The target was a TfoX N-terminal domain-containing protein from unclassified Roseateles.

Target sequence: MGRELTVAGVTEDFTNLCVELLSPLGPVRTRPMFGGRGFYVDGLFMALIADGQFFLKTDDVNREHFVAAGCVPFSFSTKDGERIVMSYFRAPEEALESPPLMLPWARLAFEAALRAANAKAKKPAAKKSKAVAERAAPSAAKKSAAKKAATKRSTAGRG

Starting minibinder sequence: DKKKKKIFKKFLKRVERLIEKYYDYRKHHGDDDDDYFDEEIDEIMEFFLMMFFKALRETPEEQLEEVFEKYVDELERRLEELKERRRR

Predicted starting complex, target first:
């Protein structure tokens, strides 16, 4: 409550706070998109604002840190219950208080983005073609958005 | 509900074409030279899909088509920007 009122009274103010919080990692760029805002550090997309909340990139390597801290993943309601996107977790509330408090969390997110970029760069051409085909297909779009197969299997953060 | 599903399918076809266009482009243009291009496409697509499905569920029917149009247009512009940047 107070955090959002103090910092995110308007989207621009909250964006500026998030830029400041990420700045110890390197040059920060933001782009408004899809009703929210994306954040790039040193050219790597690693954070976003959705619904006025600041989310950091996670993967199988770093997610347990966020879960242990009680952070929640991005989610939205459906008729079948809540859908959870395991690749983005809210930053801990205390991290929003200052760049030094955010830094360890932002570093985790940046490292996840770097791992994803490195994995794609090292794949053989055939493997890269497979990954592109999966994302280009209708099921790849639904798979990526729904991450629902991965999200359902990755609900380890929930229990 | 039925109208939202029809709107969703209309825009999903546009999204599928964008995916195929830009990932197929990636396959044919030596993606090993641009590590950030692959990753950035994946991240932008994931963010788009998060918000696309969220909008499907949470946006009133009367506003859904306008929101989807905006999001899909933004996705296309972002993908074109990445393609242009790579050519430089």
């Amino acid at each position: 409550m107070g955090r959002e009122l103090t910092v995110a009274g308007v989207t621009e103010d909250f964006t500026n706070l998030c830029v400041e919080l990420l700045s110890p990692l390197g040059p920060v760029r933001t782009r408004p998109m899809f009703g929210g805002r994306g954040f790039y550090v040193d050219g790597l997309f690693m954070a976003l604002i959705a619904d006025g909340q600041f989310f950091l990139k996670t993967d199988d390597v770093n997610r347990e840190h966020f879960v242990a801290a009680g952070c929640v993943p991005f989610s939205f309601s459906t008729k079948d219950g809540e859908r959870i996107v395991m690749s983005y977790f809210r930053a801990p509330e205390e991290a929003l208080e200052s760049p030094p408090l955010m830094l360890p969390w932002a570093r985790l997110a940046f490292e996840a983005a770097l791992r994803a970029a490195n994995a794609k760069a090292k794949k053989p051409a055939a493997k890269k073609s497979k990954a592109v085909a999966e994302r280009a297909a209708p099921s790849a779009a639904k798979k990526s958005a729904a991450k629902k197969a991965a999200t359902k299997r990755s609900t380890a953060g929930r229990g | 509900d039925k109208k939202k599903k029809k709107i969703f399918k209309k825009f999903l076809k546009r999204v599928e074409r964008l995916i195929e266009k830009y990932y197929d482009y990636r396959k044919h243009h030596g993606d090993d030279d641009d590590d950030y291009f692959d990753e950035e496409i994946d991240e932008i697509m994931e963010f788009f899909l998060m918000m696309f499905f969220k909008a499907l569920r949470e946006t009133p029917e009367e506003q859904l088509e306008e929101v989807f149009e905006k999001y899909v247009d933004e996705l296309e512009r972002r993908l074109e920007e990445l393609k242009e940047r790579r050519r430089r």

All structures and outcomes below came from computational predictions of the binding interface, not from measurements.

In this binder, Leu49Ile was predicted to reduce binding. Neither side chain at this helix 2 position made steady contact with the target, so direct contacts did not explain the loss. The pose shifted, with binder Arg57 gaining contact with target Ser77 and binder Asp38 losing its packing against target Lys120. The starting design remained the template.

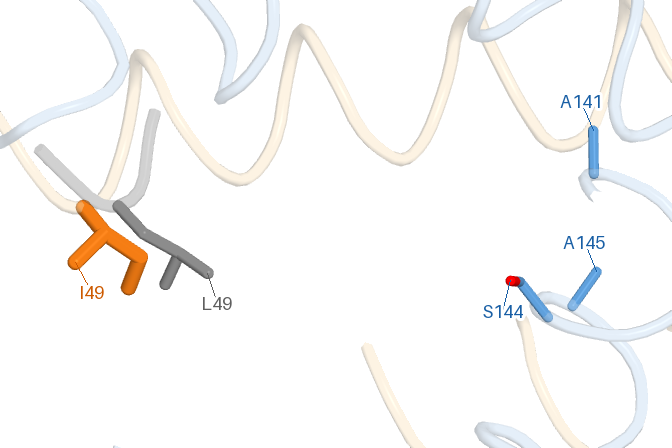
Leu49Ile is shown with the old side chain in gray, the new one in orange, and target Ala141, Ser144 and Ala145 in blue. These views use one predicted model apiece and draw its polar contacts as dashes; the discussion ignores those that don't recur across predictions.

The predicted outcome of Asp35Gly was a gain in binding. In the loop before helix 2, the aspartate had rested against target Ala121, whereas the glycine only grazed Ala117, Lys120 and Ala121 in a shifted pose. Glycine allows backbone angles that other residues disfavor, so the loop may have settled more easily beside this target helix. The candidate became the template.

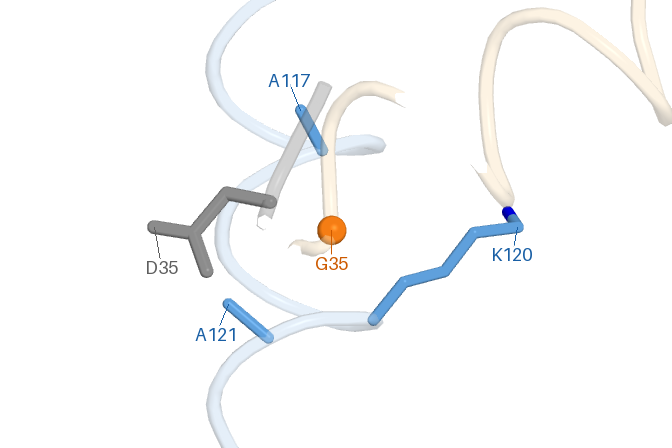
Asp35Gly is shown with target Ala117, Lys120 and Ala121.

Engineered into the template, Glu43Leu+Phe53Asp loosened predicted binding sharply, and the complex could not be modelled reliably. Both positions lay in helix 2. Glu43 had formed a salt bridge with target Lys57, hydrogen-bonded to Tyr88 and packed against Phe45, while Phe53 had lain against target Phe76. Leucine cannot make those polar bonds, and aspartate is a poor partner for an aromatic surface, so either substitution could have been responsible. Neither was kept.

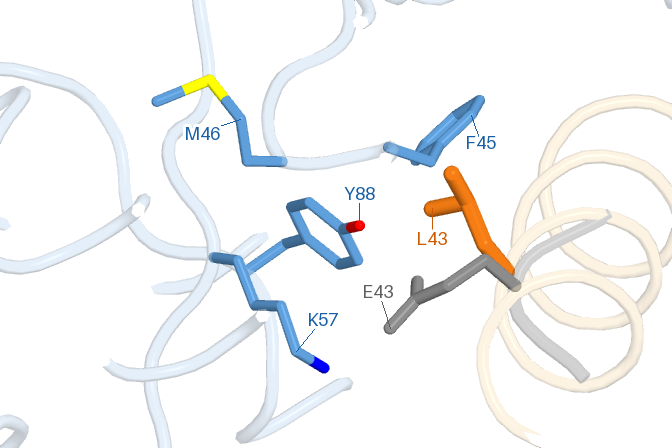
Glu43Leu, laid onto the template's pose, is shown with target Phe45, Met46, Lys57 and Tyr88.

Asp38Ile+Arg78Ile, applied to the template, yielded a binder predicted to be tighter. In helix 2, Ile38 packed against target Lys120 as the aspartate had. In helix 3, Arg78 had hydrogen-bonded to the backbone of target Pro32 but had also held its positive charge near target Arg31. Ile78 gave up the bond, kept the packing on Arg31 and added Met33. Elsewhere, binder Asp42 stopped packing against target Lys120, and binder Arg26 came near that lysine. Trading charge repulsion for nonpolar contact may have helped, although the two substitutions were not tested separately. Both entered the template.

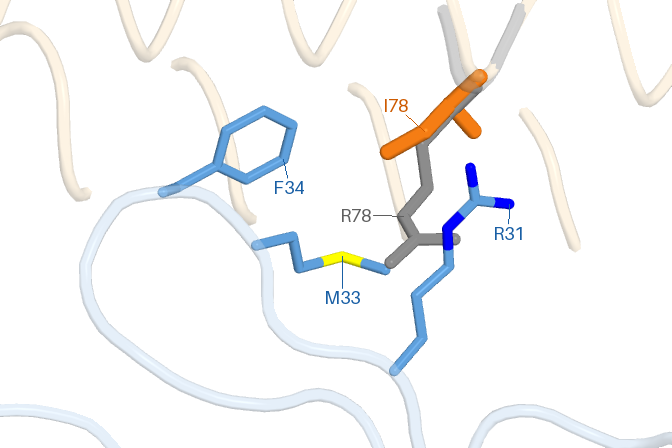
Arg78Ile, with the old binder laid onto the new pose, is shown with target Arg31, Met33 and Phe34.

The substitution set Lys5Arg+Glu74Lys roughly matched the template in predicted binding. Position 5, in helix 1, had no lasting target contact with either residue. In helix 3, Lys74 preserved the glutamate's packing against target Met33 and Phe34, while the backbone hydrogen bond moved from Phe34 to Pro32. The shifted pose also added contacts, including a salt bridge from binder Glu40 to target Arg31. Both side chains at position 74 have nonpolar stems, which may explain why the charge reversal was tolerated. The template was unchanged.

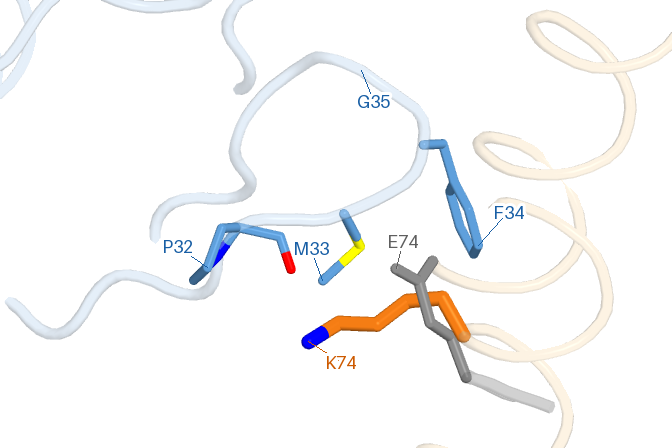
Glu74Lys is shown with target Pro32, Met33, Phe34 and Gly35.

In this binder, Asp32Gln+Lys54Val was predicted to weaken binding. The loop residue Asp32 had only brushed target Lys122, and the glutamine found no regular partner. Lys54, in helix 2, had formed a salt bridge with target Asp51 while lying against Phe74 and Phe76. In the shifted pose, the short, uncharged valine retained only Phe74. That loss seemed the likelier cause, though the pairing left it uncertain. The candidate was dropped.

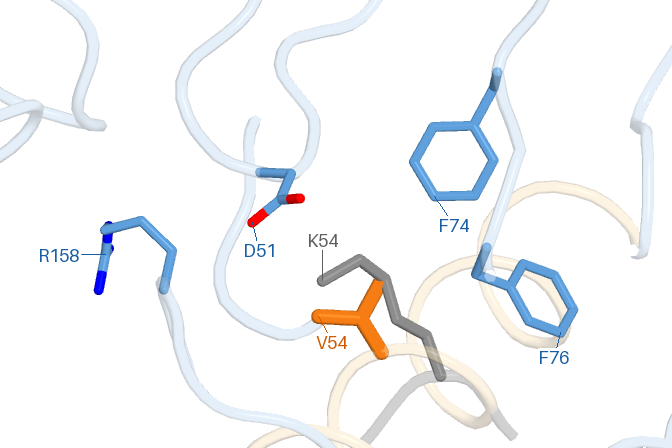
Lys54Val is shown with target Asp51, Phe74, Phe76 and Arg158.

The computed outcome of Glu58Asp was a loss of binding. Glu58, in helix 2, had sat near the similarly charged target Asp51, and the shorter aspartate made no steady contact as the pose shifted. Relieving that repulsion might have been expected to help, so the contacts did not account for the result. Aspartate's weaker preference for helices was one possible reason. The template kept Glu58.

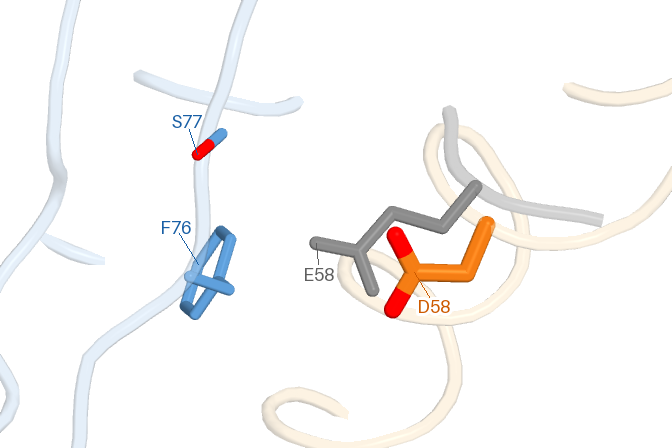
Glu58Asp is shown with target Phe76 and Ser77.

Engineered into the template, Asp33Glu+Glu58Ile left predicted binding about the same. Either acid at loop position 33 just skimmed target Ala121 and Lys122. Ile58 removed the negative charge near target Asp51 without finding a partner of its own, and in the shifted pose binder Met50 picked up target Leu48. Removing this charge had again brought no gain, suggesting that the repulsion cost little. Neither substitution was carried forward.

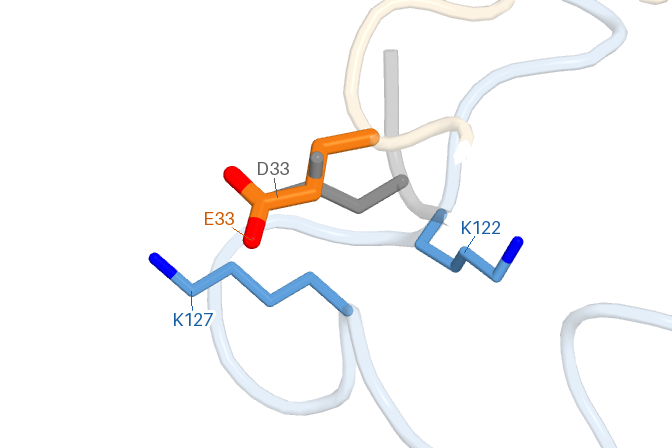
Asp33Glu, with the old binder laid onto the new pose, is shown with target Lys122 and Lys127.

Glu46Val+Tyr71Met, applied to the template, gave a binder predicted to be looser. In helix 2, Val46 exchanged a hydrogen bond to target Ser87 for packing against Tyr88. In helix 3, Tyr71 had covered target Phe34 and Gly35 and hydrogen-bonded to the Phe34 backbone, whereas methionine, lacking both ring and hydroxyl, scarcely reached Phe34. The pose shifted, and binder Lys54 left target Phe74 and Phe76. New nonpolar contacts from binder Ile44, Met50 and Ile78 apparently did not compensate, and the pair was discarded.

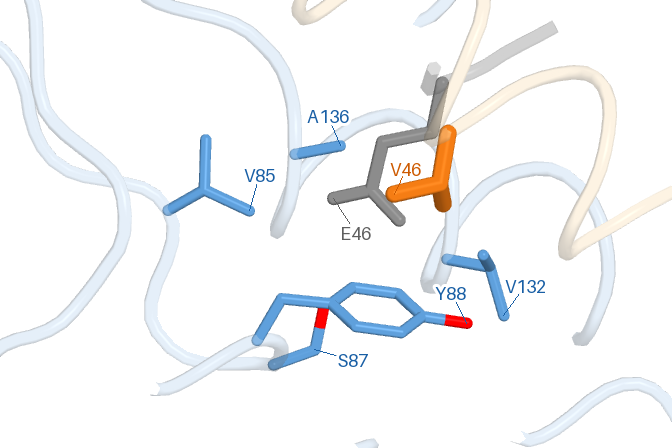
Glu46Val is shown with target Val85, Ser87, Tyr88, Val132 and Ala136.

The substitution set Glu40Lys+Glu74Tyr fell far below the template in predicted binding and produced no trustworthy pose. Binder Glu40, in helix 2, had formed a salt bridge with target Arg29 and both packed against and hydrogen-bonded to target Tyr40. A lysine there would presumably repel Arg29. Position 74 had already tolerated a change, which pointed toward position 40, but a bulky tyrosine beside target Met33 and Phe34 could also have interfered. The template stayed as it was.

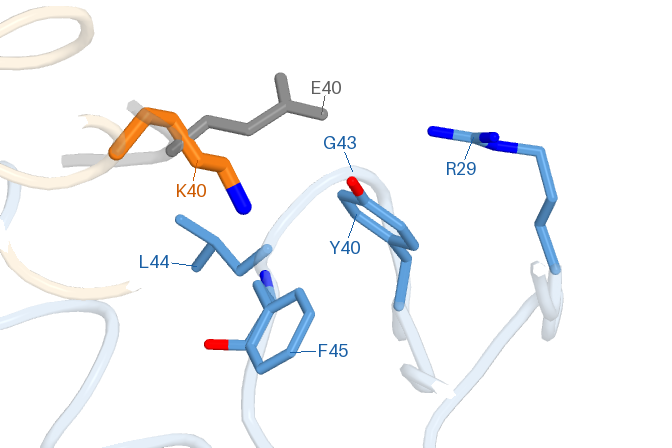
Glu40Lys, laid onto the template's pose, is shown with target Arg29, Tyr40, Gly43, Leu44 and Phe45.

In this binder, Ile38Leu+Met50Val made no real difference to predicted binding. Within helix 2, Leu38 packed against target Lys120 just as isoleucine had. Val50 kept methionine's contacts with target Phe74 and Val85 and added Phe76, while binder Phe47 lost contact with target Arg37. Both sites appeared to accept more than one nonpolar shape. The template retained Ile38 and Met50.

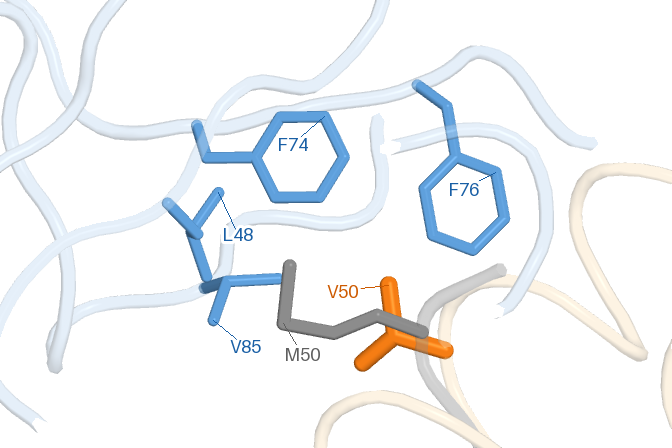
Met50Val is shown with target Leu48, Phe74, Phe76 and Val85.

The predicted outcome of Glu40Arg+Arg77Lys was a large loss of binding. Arg40 lost the glutamate's bonds to target Arg29 and Tyr40 and made only glancing contact with Gly43 and Leu44. The pose shifted, and binder Tyr36 came away from target Leu44 and Ala117. In helix 3, Arg77 had been near the positive charge of target Arg31, while Lys77 had no consistent contact. Both candidates with a basic residue at position 40 had now fared badly, suggesting a need for the acid, although each carried a second substitution. This pair was also set aside.

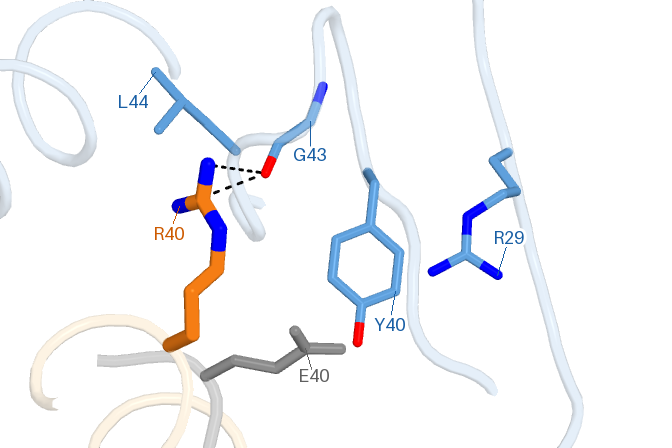
Glu40Arg is shown with target Arg29, Tyr40, Gly43 and Leu44.

Engineered into the template, Glu81Gln essentially preserved predicted binding. Glu81, in helix 3, had formed a salt bridge with target Arg31, which the neutral glutamine hardly contacted. The bridge seemed to contribute little, perhaps because it was exposed to water. The template was not updated.

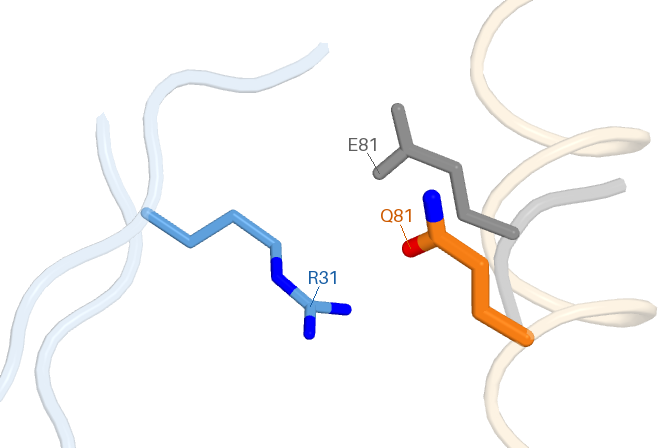
Glu81Gln is shown with target Arg31.

Lys54Glu, applied to the template, yielded a weaker predicted binder. The salt bridge with target Asp51 became a pairing of two negative charges, and the packing against target Phe74 and Phe76 disappeared, although binder Met50 gained target Leu48. Together with the valine candidate, this suggested that the site favored a long, positive side chain able to lie along the rings and reach the acid. Lys54 was retained.

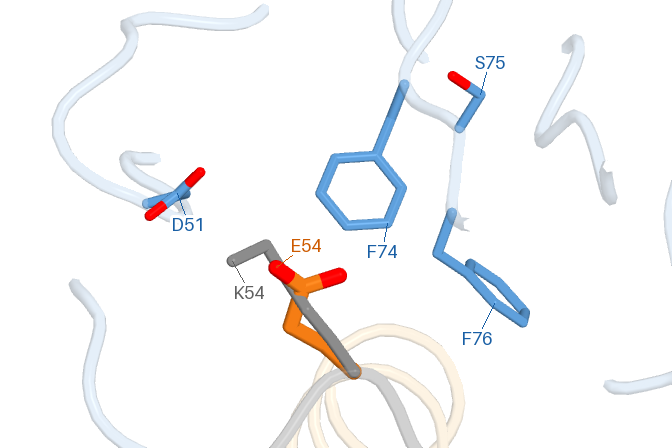
Lys54Glu is shown with target Asp51, Phe74, Ser75 and Phe76.

The substitution set Ile19Met+Phe48Tyr greatly underperformed the template in predicted binding. Position 19, in helix 1, stayed clear of the target with either residue. In helix 2, Phe48 had packed against target Phe34, but Tyr48 lay against Met33 instead. As the pose shifted, binder Ile44 also lost target Phe34, and binder Phe47 lost target Arg37. The added hydroxyl may have disturbed the nonpolar cluster around Phe34, though an effect of Met19 on the binder's fold could not be excluded. Neither substitution was adopted.

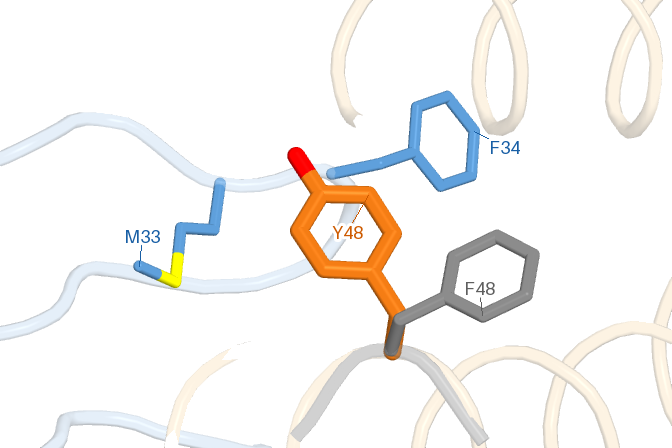
Phe48Tyr is shown with target Met33 and Phe34.

The best design overall was the template carrying Asp35Gly+Asp38Ile+Arg78Ile. Its interface was modelled with confidence, and it was predicted to bind far better than the starting design.

Final sequence: DKKKKKIFKKFLKRVERLIEKYYDYRKHHGDDDDGYFIEEIDEIMEFFLMMFFKALRETPEEQLEEVFEKYVDELERILEELKERRRR

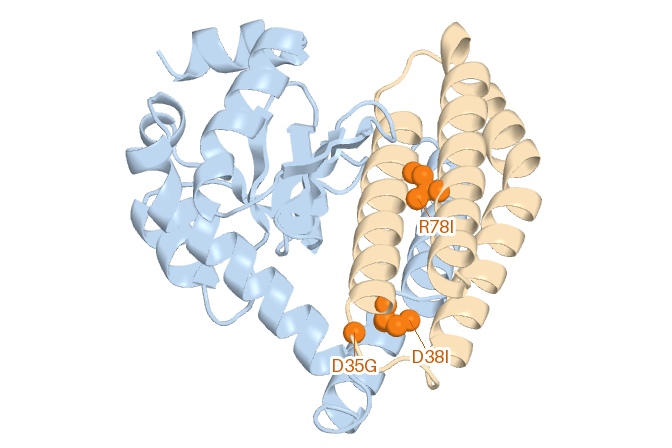
The whole final complex is shown with the target in pale blue, the binder in pale orange, and side chains that differ from the start as orange spheres.

The predictions favored a binder that surrounded target Phe34 with nonpolar side chains, here Ile44, Phe47, Phe48, Met51 and Leu75, with Tyr71 adding a hydrogen bond to the target backbone. Binder Met50 and Phe53 covered a second nonpolar patch formed by target Phe74, Phe76 and Val85. Around these, the favored design used complementary charges: Glu40 for target Arg29 and Tyr40, Glu43 for target Lys57 and Tyr88, Glu39 and Asp42 for target Lys120, and Lys54 for target Asp51. At the edges, the predictions preferred glycine at binder position 35 and, as a pair, aliphatic residues at 38 and 78, while the charge at 81 was dispensable.

They disfavored an acid at binder position 54, aspartate at 58 and isoleucine at 49. On the less certain evidence of paired substitutions, they also argued against a basic residue at 40, a hydroxyl at 48, a charge at 53, and giving up the hydrogen bonds at 43, 46 and 71.